# A minibinder against a nucleotidyltransferase domain

The target was a polymerase beta nucleotidyltransferase domain-containing protein from an unclassified Candidatus Omnitrophota bacterium, and the sequence used may be just one domain of it. The site combined a nonpolar helical patch, a neighboring strand and a rim of charged residues.

Target sequence: MLSLNPLKNKTVKNRSVSLPHKRFGLLEIIKKTRKRISRQRQKELREKLIRVKEILTKEFHPQRIYLFGSFIKGNLHSQSDIDIVVEGLGDNWLRAGGRLIDTLGECVDLKPWELLNEDFRREVVKRGKLIYP

Starting binder, 91 residues: NEEEKKKKFFNLVKEVFEFIRYVFRLLKKIKKGKKGDYEKYFFSIKFVKKNIRKYIKILEKFLKEFPDDPEIQKIADILIDFLEFLLEILD

Structure prediction before any mutation:
């Protein structure tokens, strides 16, 4: 069995810390790298959320969209960075989910509100974020 | 804490059964359809495959977490076998 690692290489380049009057130790280099990566991830997240909202509202006409995954991390080892709960998709939720992963990748996941038990719904309301309407 | 984890397992089982019901609805629609229907259902099939793989991984983690619980072992094994069968049908 051939196992390929298709993951894109991490192109984050460590920039030299050649400013002698500043005390850029290893911890300061790590701090700068984390800050740059965090800002880039925030931009990517925002762009993806804009696209999620556009696709769902224009093509599927949902009643409500909750952002969930970034605020609640389960021990189930989800591969998605963006978990959303969408109300009002009816039987179209499988197609909506597929449309999202086709455009944005498997980092996005969707659960239909109507199929959630009451405990999970309370968790979504308490810890999630309503992003539509 | 072990009781809460077992409760999460049985909630997962209920979620998987509901998901399987929607997979059968999709398969029924595909069976009734003719030429060209595969493109019509392309997105649904893509999402189903993703969720099948996700559920298998989660169930496998429960097999490891509760190695001495025969009920969890049996239910998880049966669900994994069935989900793998569904995945083969959709490939």
């Amino acid at each position: 069995m051939l196992s390929l690692n298709p993951l894109k290489n991490k192109t984050v380049k460590n920039r030299s810390v050649s400013l002698p009057h500043k005390r850029f130790g290893l911890l300061e280099i790590i701090k700068k790298t984390r800050k740059r990566i965090s800002r880039q991830r925030q931009k990517e997240l925002r762009e993806k959320l804009i696209r999620v909202k556009e696709i769902l509202t224009k093509e599927f006409h949902p009643q409500r969209i909750y952002l969930f995954g970034s605020f609640i991390k389960g021990n189930l080892h989800s591969q998605s960075d963006i978990d959303i709960v969408v109300e009002g998709l009816g039987d179209n939720w499988l197609r909506a989910g597929g449309r999202l992963i086709d455009t944005l990748g498997e980092c996005v996941d969707l659960k239909p509100w109507e199929l959630l038990n009451e405990d999970f719904r309370r968790e979504v309301v308490k810890r999630g974020k309503l992003i539509y309407p | 804490n072990e009781e809460e984890k077992k409760k999460k397992f049985f909630n997962l089982v209920k979620e998987v059964f509901e998901f399987i019901r929607y997979v059968f609805r999709l398969l029924k629609k595909i069976k009734k359809g003719k030429k060209g229907d595969y493109e019509k259902y392309f997105f649904s099939i893509k999402f189903v495959k993703k969720n099948i793989r996700k559920y298998i991984k989660i169930l496998e983690k429960f097999l490891k977490e509760f190695p001495d619980d025969p009920e969890i072992q049996k239910i998880a094994d049966i669900l994994i076998d069935f989900l793998e069968f569904l995945l083969e049908i959709l490939d």

All the structures and binding outcomes here came from calculation, and none from experiment.

The target's patch included W93, L94, G97, G98, I101 and L110, bordered by acidic D91, D102, E106, D109 and D119 and basic R95 and K111. The binder met it with helices 1 and 2. Each new design was built on the best design so far and compared with it.

## Helix 2 and the nonpolar patch

The first design was E15N+F47I+K57I. Binder E15 had formed a salt bridge with target K111, F47 had lain across the target's patch, and K57 had made no lasting contact. The combination was predicted to be very harmful. No reliable binding arrangement emerged. Isoleucine probably could not cover the patch as a flat ring did, but the removed charge could also have mattered.

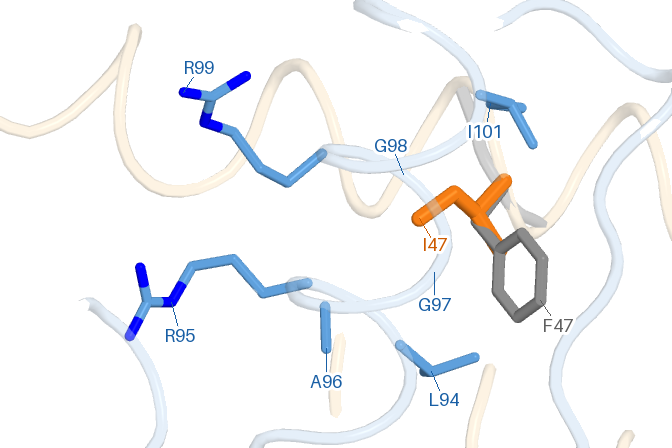
F47I near target L94, G97, G98 and I101, overlaid on the earlier pose, with the old side chain gray, the new one orange and target residues blue. Throughout, dashed lines are the polar contacts of just the one model drawn; the text follows the consensus of the predictions, so the two can differ.

Next came F43V+K46I+F47K. Binder F43 had rested against target R95, G98, R99 and D102, K46 had touched target I101 and paired with D102, and F47 had covered the patch. The calculation strongly disfavored this design. It could not place the binder with confidence. Burying a lysine's charge against a greasy surface seemed the likeliest cost, though no change was isolated.

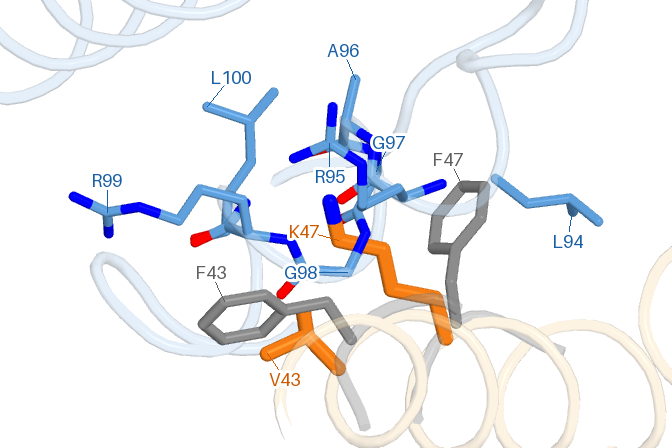
F47K and F43V, overlaid on the earlier pose, beside target L94, R95, G97 and G98.

In K46R+K54R+K61L, binder K46 and K54 had formed salt bridges with target D102 and D109 respectively, while K61 had no steady partner. This design ranked far lower, and the starting design stayed. With no dependable pose, the cause remained unclear, but keeping the positive charges at 46 and 54 had not been enough.

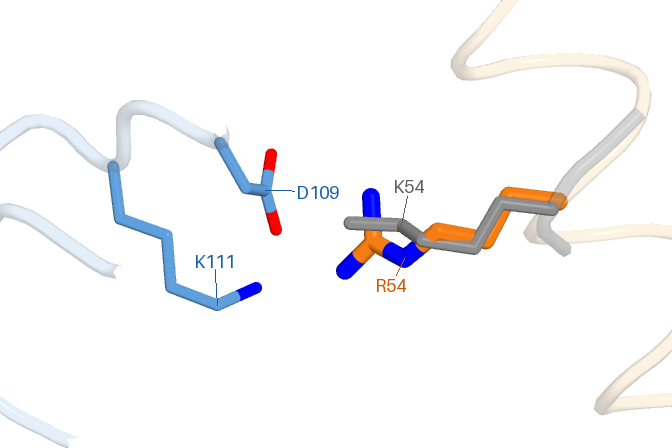
K54R with target D109 and K111.

## Helix 1 beside the target's D91 and W93

The single change R25K replaced a binder arginine that had paired with target D91. It was predicted to be helpful, and became the best design so far. Lysine kept the salt bridge, binder Y22 gained contact with target D91, and binder S44 lost a hydrogen bond to target R95's backbone. Perhaps the slimmer side chain let the neighboring tyrosine settle closer.

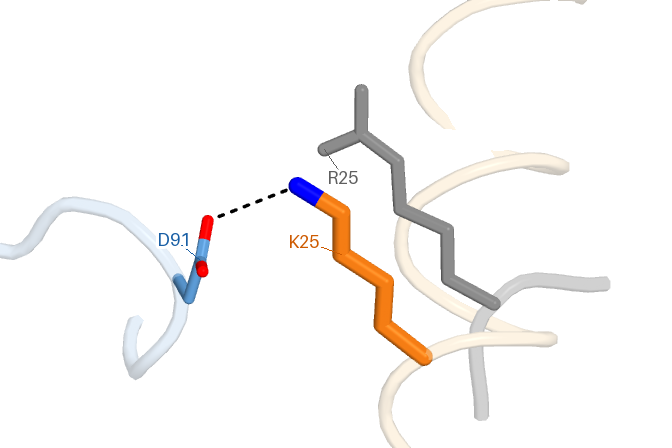
R25K beside target D91.

Y22F removed the hydroxyl from a binder ring that had leaned on target D91, W93 and L115. This design ranked lower. Phenylalanine still reached target W93 and L115 but no longer D91. Without a polar tip, a rigid ring may have suited that acidic edge less well.

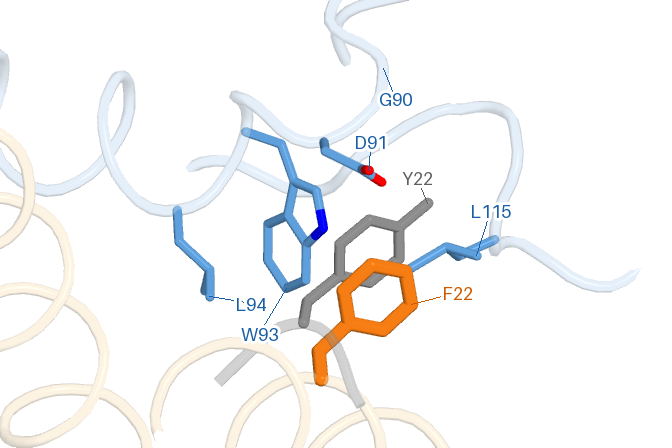
Y22F among target D91, W93, L94 and L115.

Then came K25H+K40M+K46A. Binder K25 had paired with target D91, K40 had sat near the like charge of target R95, and K46 had touched target I101. The set was predicted to be harmless, without gain, and was not kept. The binder, however, lay differently: H25 met target I101 and E106, M40 met target K111, and A46 had no steady partner. The tie therefore said little about these changes in the original pose.

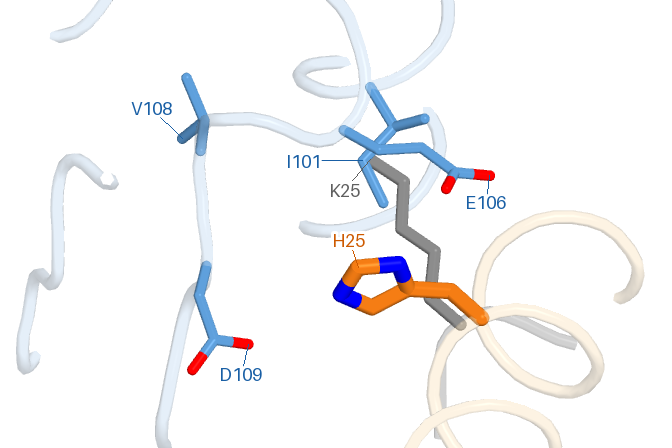
K25H near target I101, E106, V108 and D109, with the old binder overlaid on the new pose.

F19L shrank a binder side chain that had nestled against target W93 and L94. The calculation strongly disfavored it. No trustworthy pose remained, suggesting that leucine could not replace the ring's broad contact with the tryptophan.

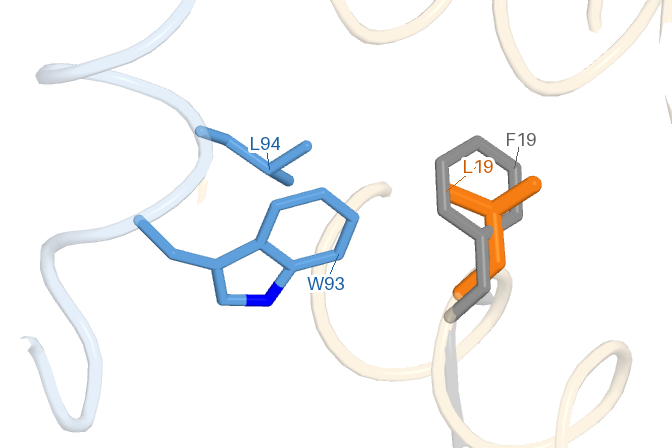
F19L, overlaid on the earlier pose, with target W93 and L94.

## Helix 2 and the edges of the site

The next design was F43G+S44E+K54I. Binder F43 had covered target G98, I101 and D102, S44 had only grazed target L94, R95 and G98, and K54 had paired with target D109. It ranked higher and became the best design so far, with K25 still aboard. E44 now lay against target L94 and R95, while G43 just brushed target G98 and D102, and I54 just brushed D109. Glutamate's reach and charge plausibly suited the arginine, and losing the ring may have eased crowding, but the credit belonged to the set.

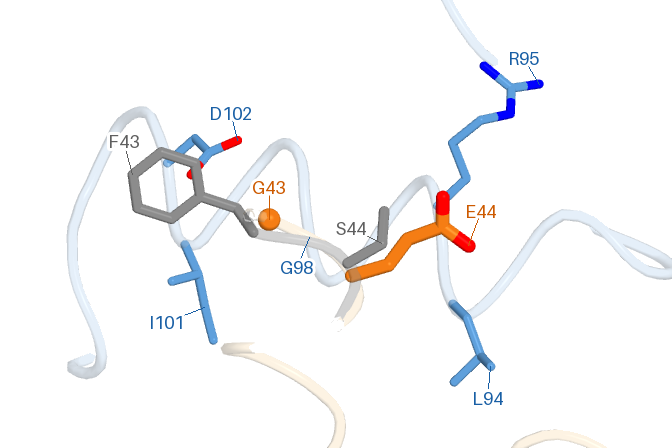
F43G and S44E facing target L94, R95, G98, I101 and D102.

N11E+K46I+V48A changed binder residues that had touched target N117, I101 and L94, respectively. It was predicted to be harmful. E11 hydrogen-bonded to target N117 but sat near acidic D119, I46 reached target I101 and E106, and A48 scarcely met target L94. Binder N51 gained contact with target W93, yet binder E15 lost its salt bridge, Y22 its hydrogen bond to target D91, and K50 its packing against target E106. Charge repulsion and thinner nonpolar contact may have outweighed the gains.

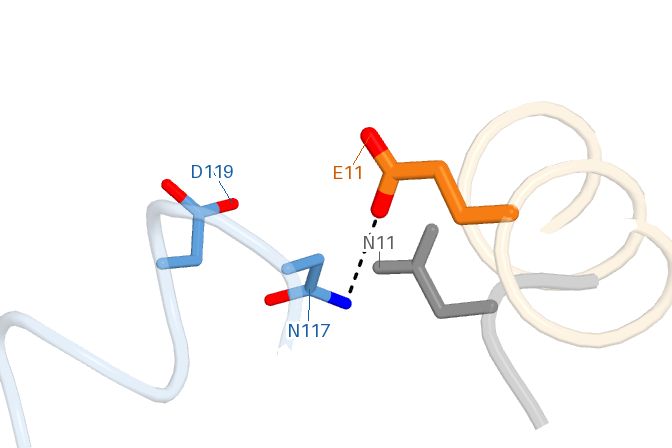
N11E with target N117 and D119.

In F42K+Y55F+K57E, binder F42 and K57 had made no lasting target contact, and Y55 had skimmed target K111. The calculation disfavored this design. None of the new residues held a steady contact, and so small a difference at the interface did not explain the drop.

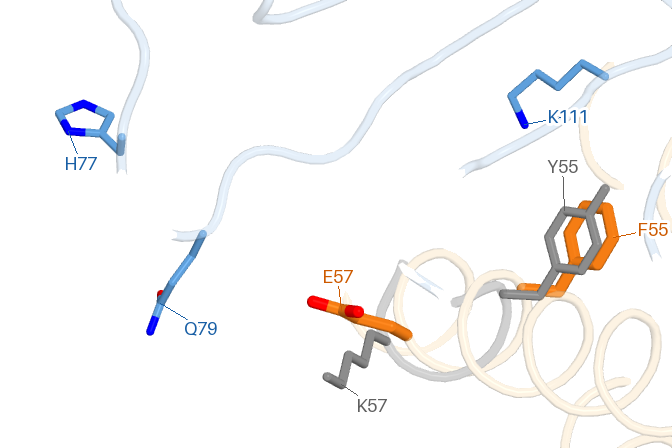
Y55F and K57E, with target H77, Q79 and K111.

F42K+L63K+E88D involved only binder positions without steady target partners. It ranked about level and was not adopted. The replacements also stayed clear of the target, which suggested that F42K alone had not caused the previous drop.

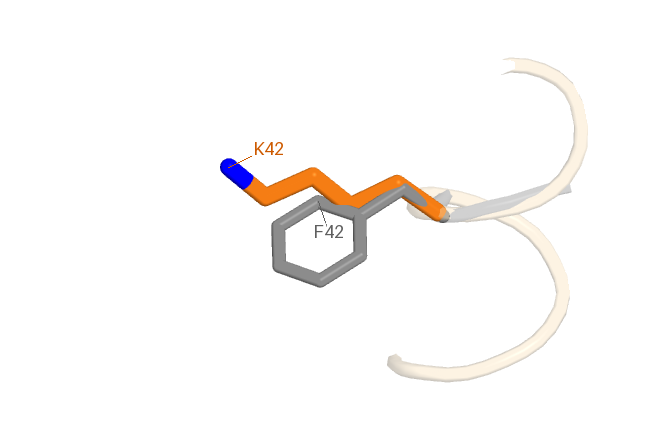
F42K, with no target residue near enough to draw.

## Both helices around the patch and rim

Y22M+N51Q+K57E followed. Binder Y22 had hydrogen-bonded to target D91 and lain against W93, L94 and L115; N51 had grazed target D109, and K57 had no partner. The set was predicted to be harmless, but no improvement, and was left behind. M22 kept target W93 and L94, Q51 brushed W93, E57 stayed free, and binder F19 gained target L94. Flexible methionine may have adapted where phenylalanine could not, so the hydroxyl was apparently dispensable here. With K57E also tolerated, Y55F became the suspect in the F42K+Y55F+K57E result.

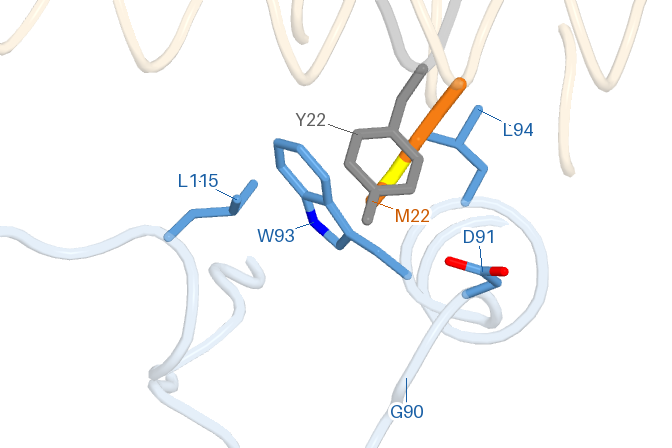
Y22M among target D91, W93, L94 and L115.

In N11E+K46I+N51Q, the original binder residues had contacted target N117, I101 and, faintly, D109. This design ranked far lower. E11 again hydrogen-bonded to target N117, I46 met target I101 and E106, and Q51 skimmed target K111. The backbone of binder G43 gained a hydrogen bond to target D102, but binder E4 approached the like charge of target D119. Binder K7 and E15 lost their salt bridges, and K50 its packing against target E106. The recurring N11E+K46I pair probably disturbed the rim, though neither change was tested alone.

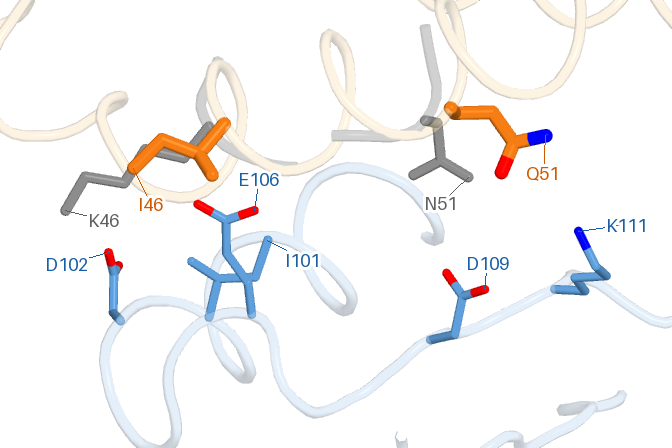
K46I and N51Q with target I101, D102, E106, D109 and K111.

K61D reversed the charge of a binder residue with no steady target contact. The calculation was essentially indifferent, and the change was not kept. Aspartate made no contact either, as suited a position outside the interface.

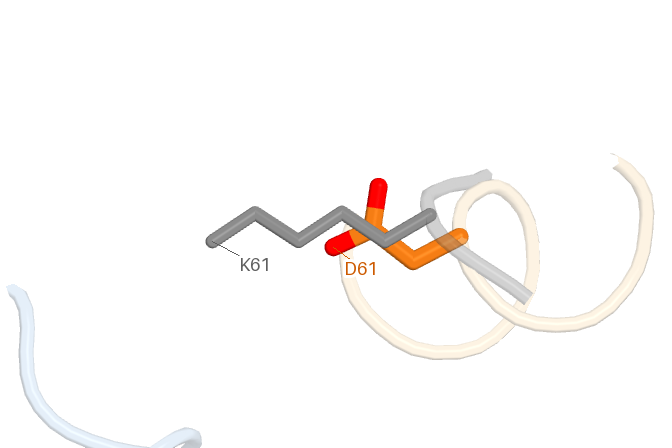
K61D, with no target residue within drawing range.

F19L was then tried on the current best design, where binder F19 had rested against target W93. It was predicted to be very harmful. Leucine hardly reached the tryptophan, and binder E15 lost its salt bridge to target K111. The ring seemed both to supply contact and to help position helix 1.

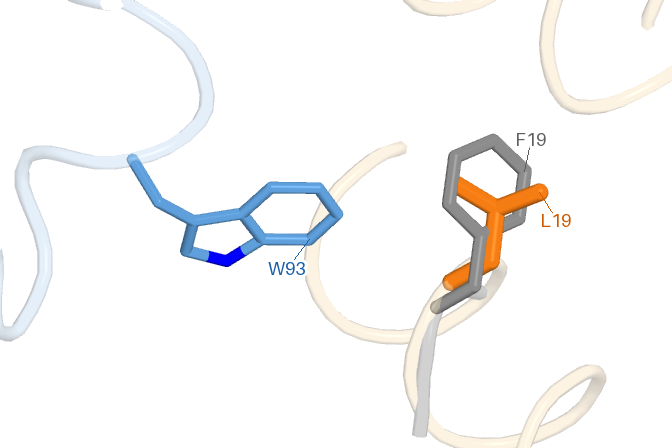
F19L beside target W93.

In Y22M+V23A+I58G, binder Y22 had contacted target D91, W93, L94 and L115, V23 had grazed target L94, and I58 had no target partner. The calculation strongly disfavored the design. M22 kept packing against target D91, W93 and L94, A23 still grazed L94, and G58 stayed unengaged. Since Y22M had been tolerated before, the other changes may have weakened the binder's own fold, particularly by putting glycine in helix 2.

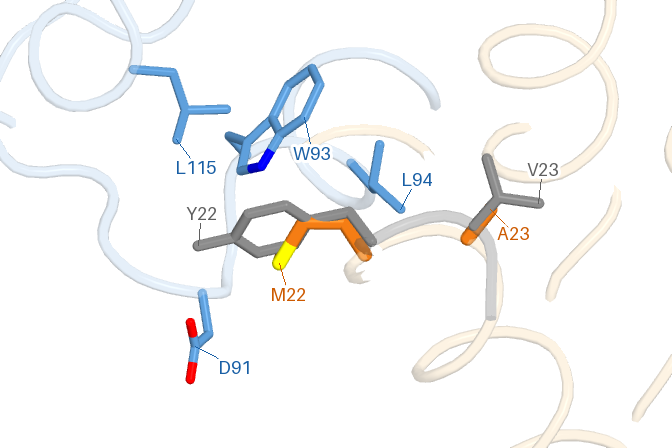
Y22M and V23A near target D91, W93, L94 and L115.

## The whole interface

The best design overall carried R25K+F43G+S44E+K54I. It ranked far higher than the start, with a confidently predicted interface.

Final binder: NEEEKKKKFFNLVKEVFEFIRYVFKLLKKIKKGKKGDYEKYFGEIKFVKKNIRIYIKILEKFLKEFPDDPEIQKIADILIDFLEFLLEILD

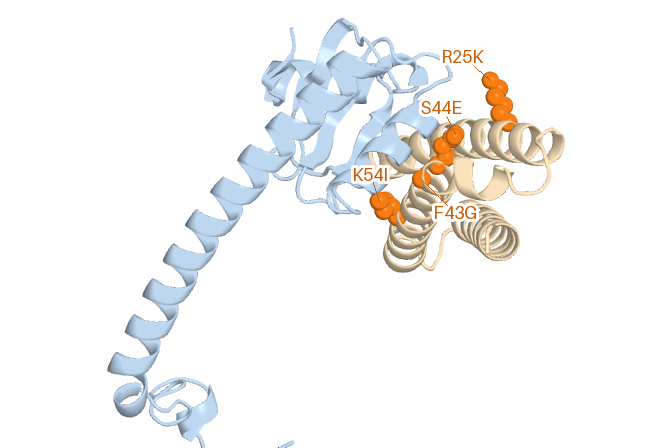
The final complex, with the target pale blue, the binder pale orange and side chains differing from the start as orange spheres.

The predictions favored a nonpolar center, with binder F19 against target W93, F47 across the target's patch and V48 against target L94. The evidence for an aromatic ring was direct at 19, but came only from combined changes at 47. At binder position 22, tyrosine was preferred to phenylalanine, and methionine was tolerated in one combination.

Around that center, the favored design matched the rim's charges: binder K7 with target D119, E15 with target K111, and K25, preferred to arginine, with target D91. Binder N11 met target N117, K46 lay against target I101, and K50 hydrogen-bonded to the backbone of target E106 and V108. Binder G43, E44 beside target R95, and I54 were favored as a group.

The predictions argued against shrinking the binder's central rings, burying charge at 47, or combining an acid at 11 with isoleucine at 46. More tentatively, they favored keeping binder Y55, V23 and I58, even though these made little or no contact with the target.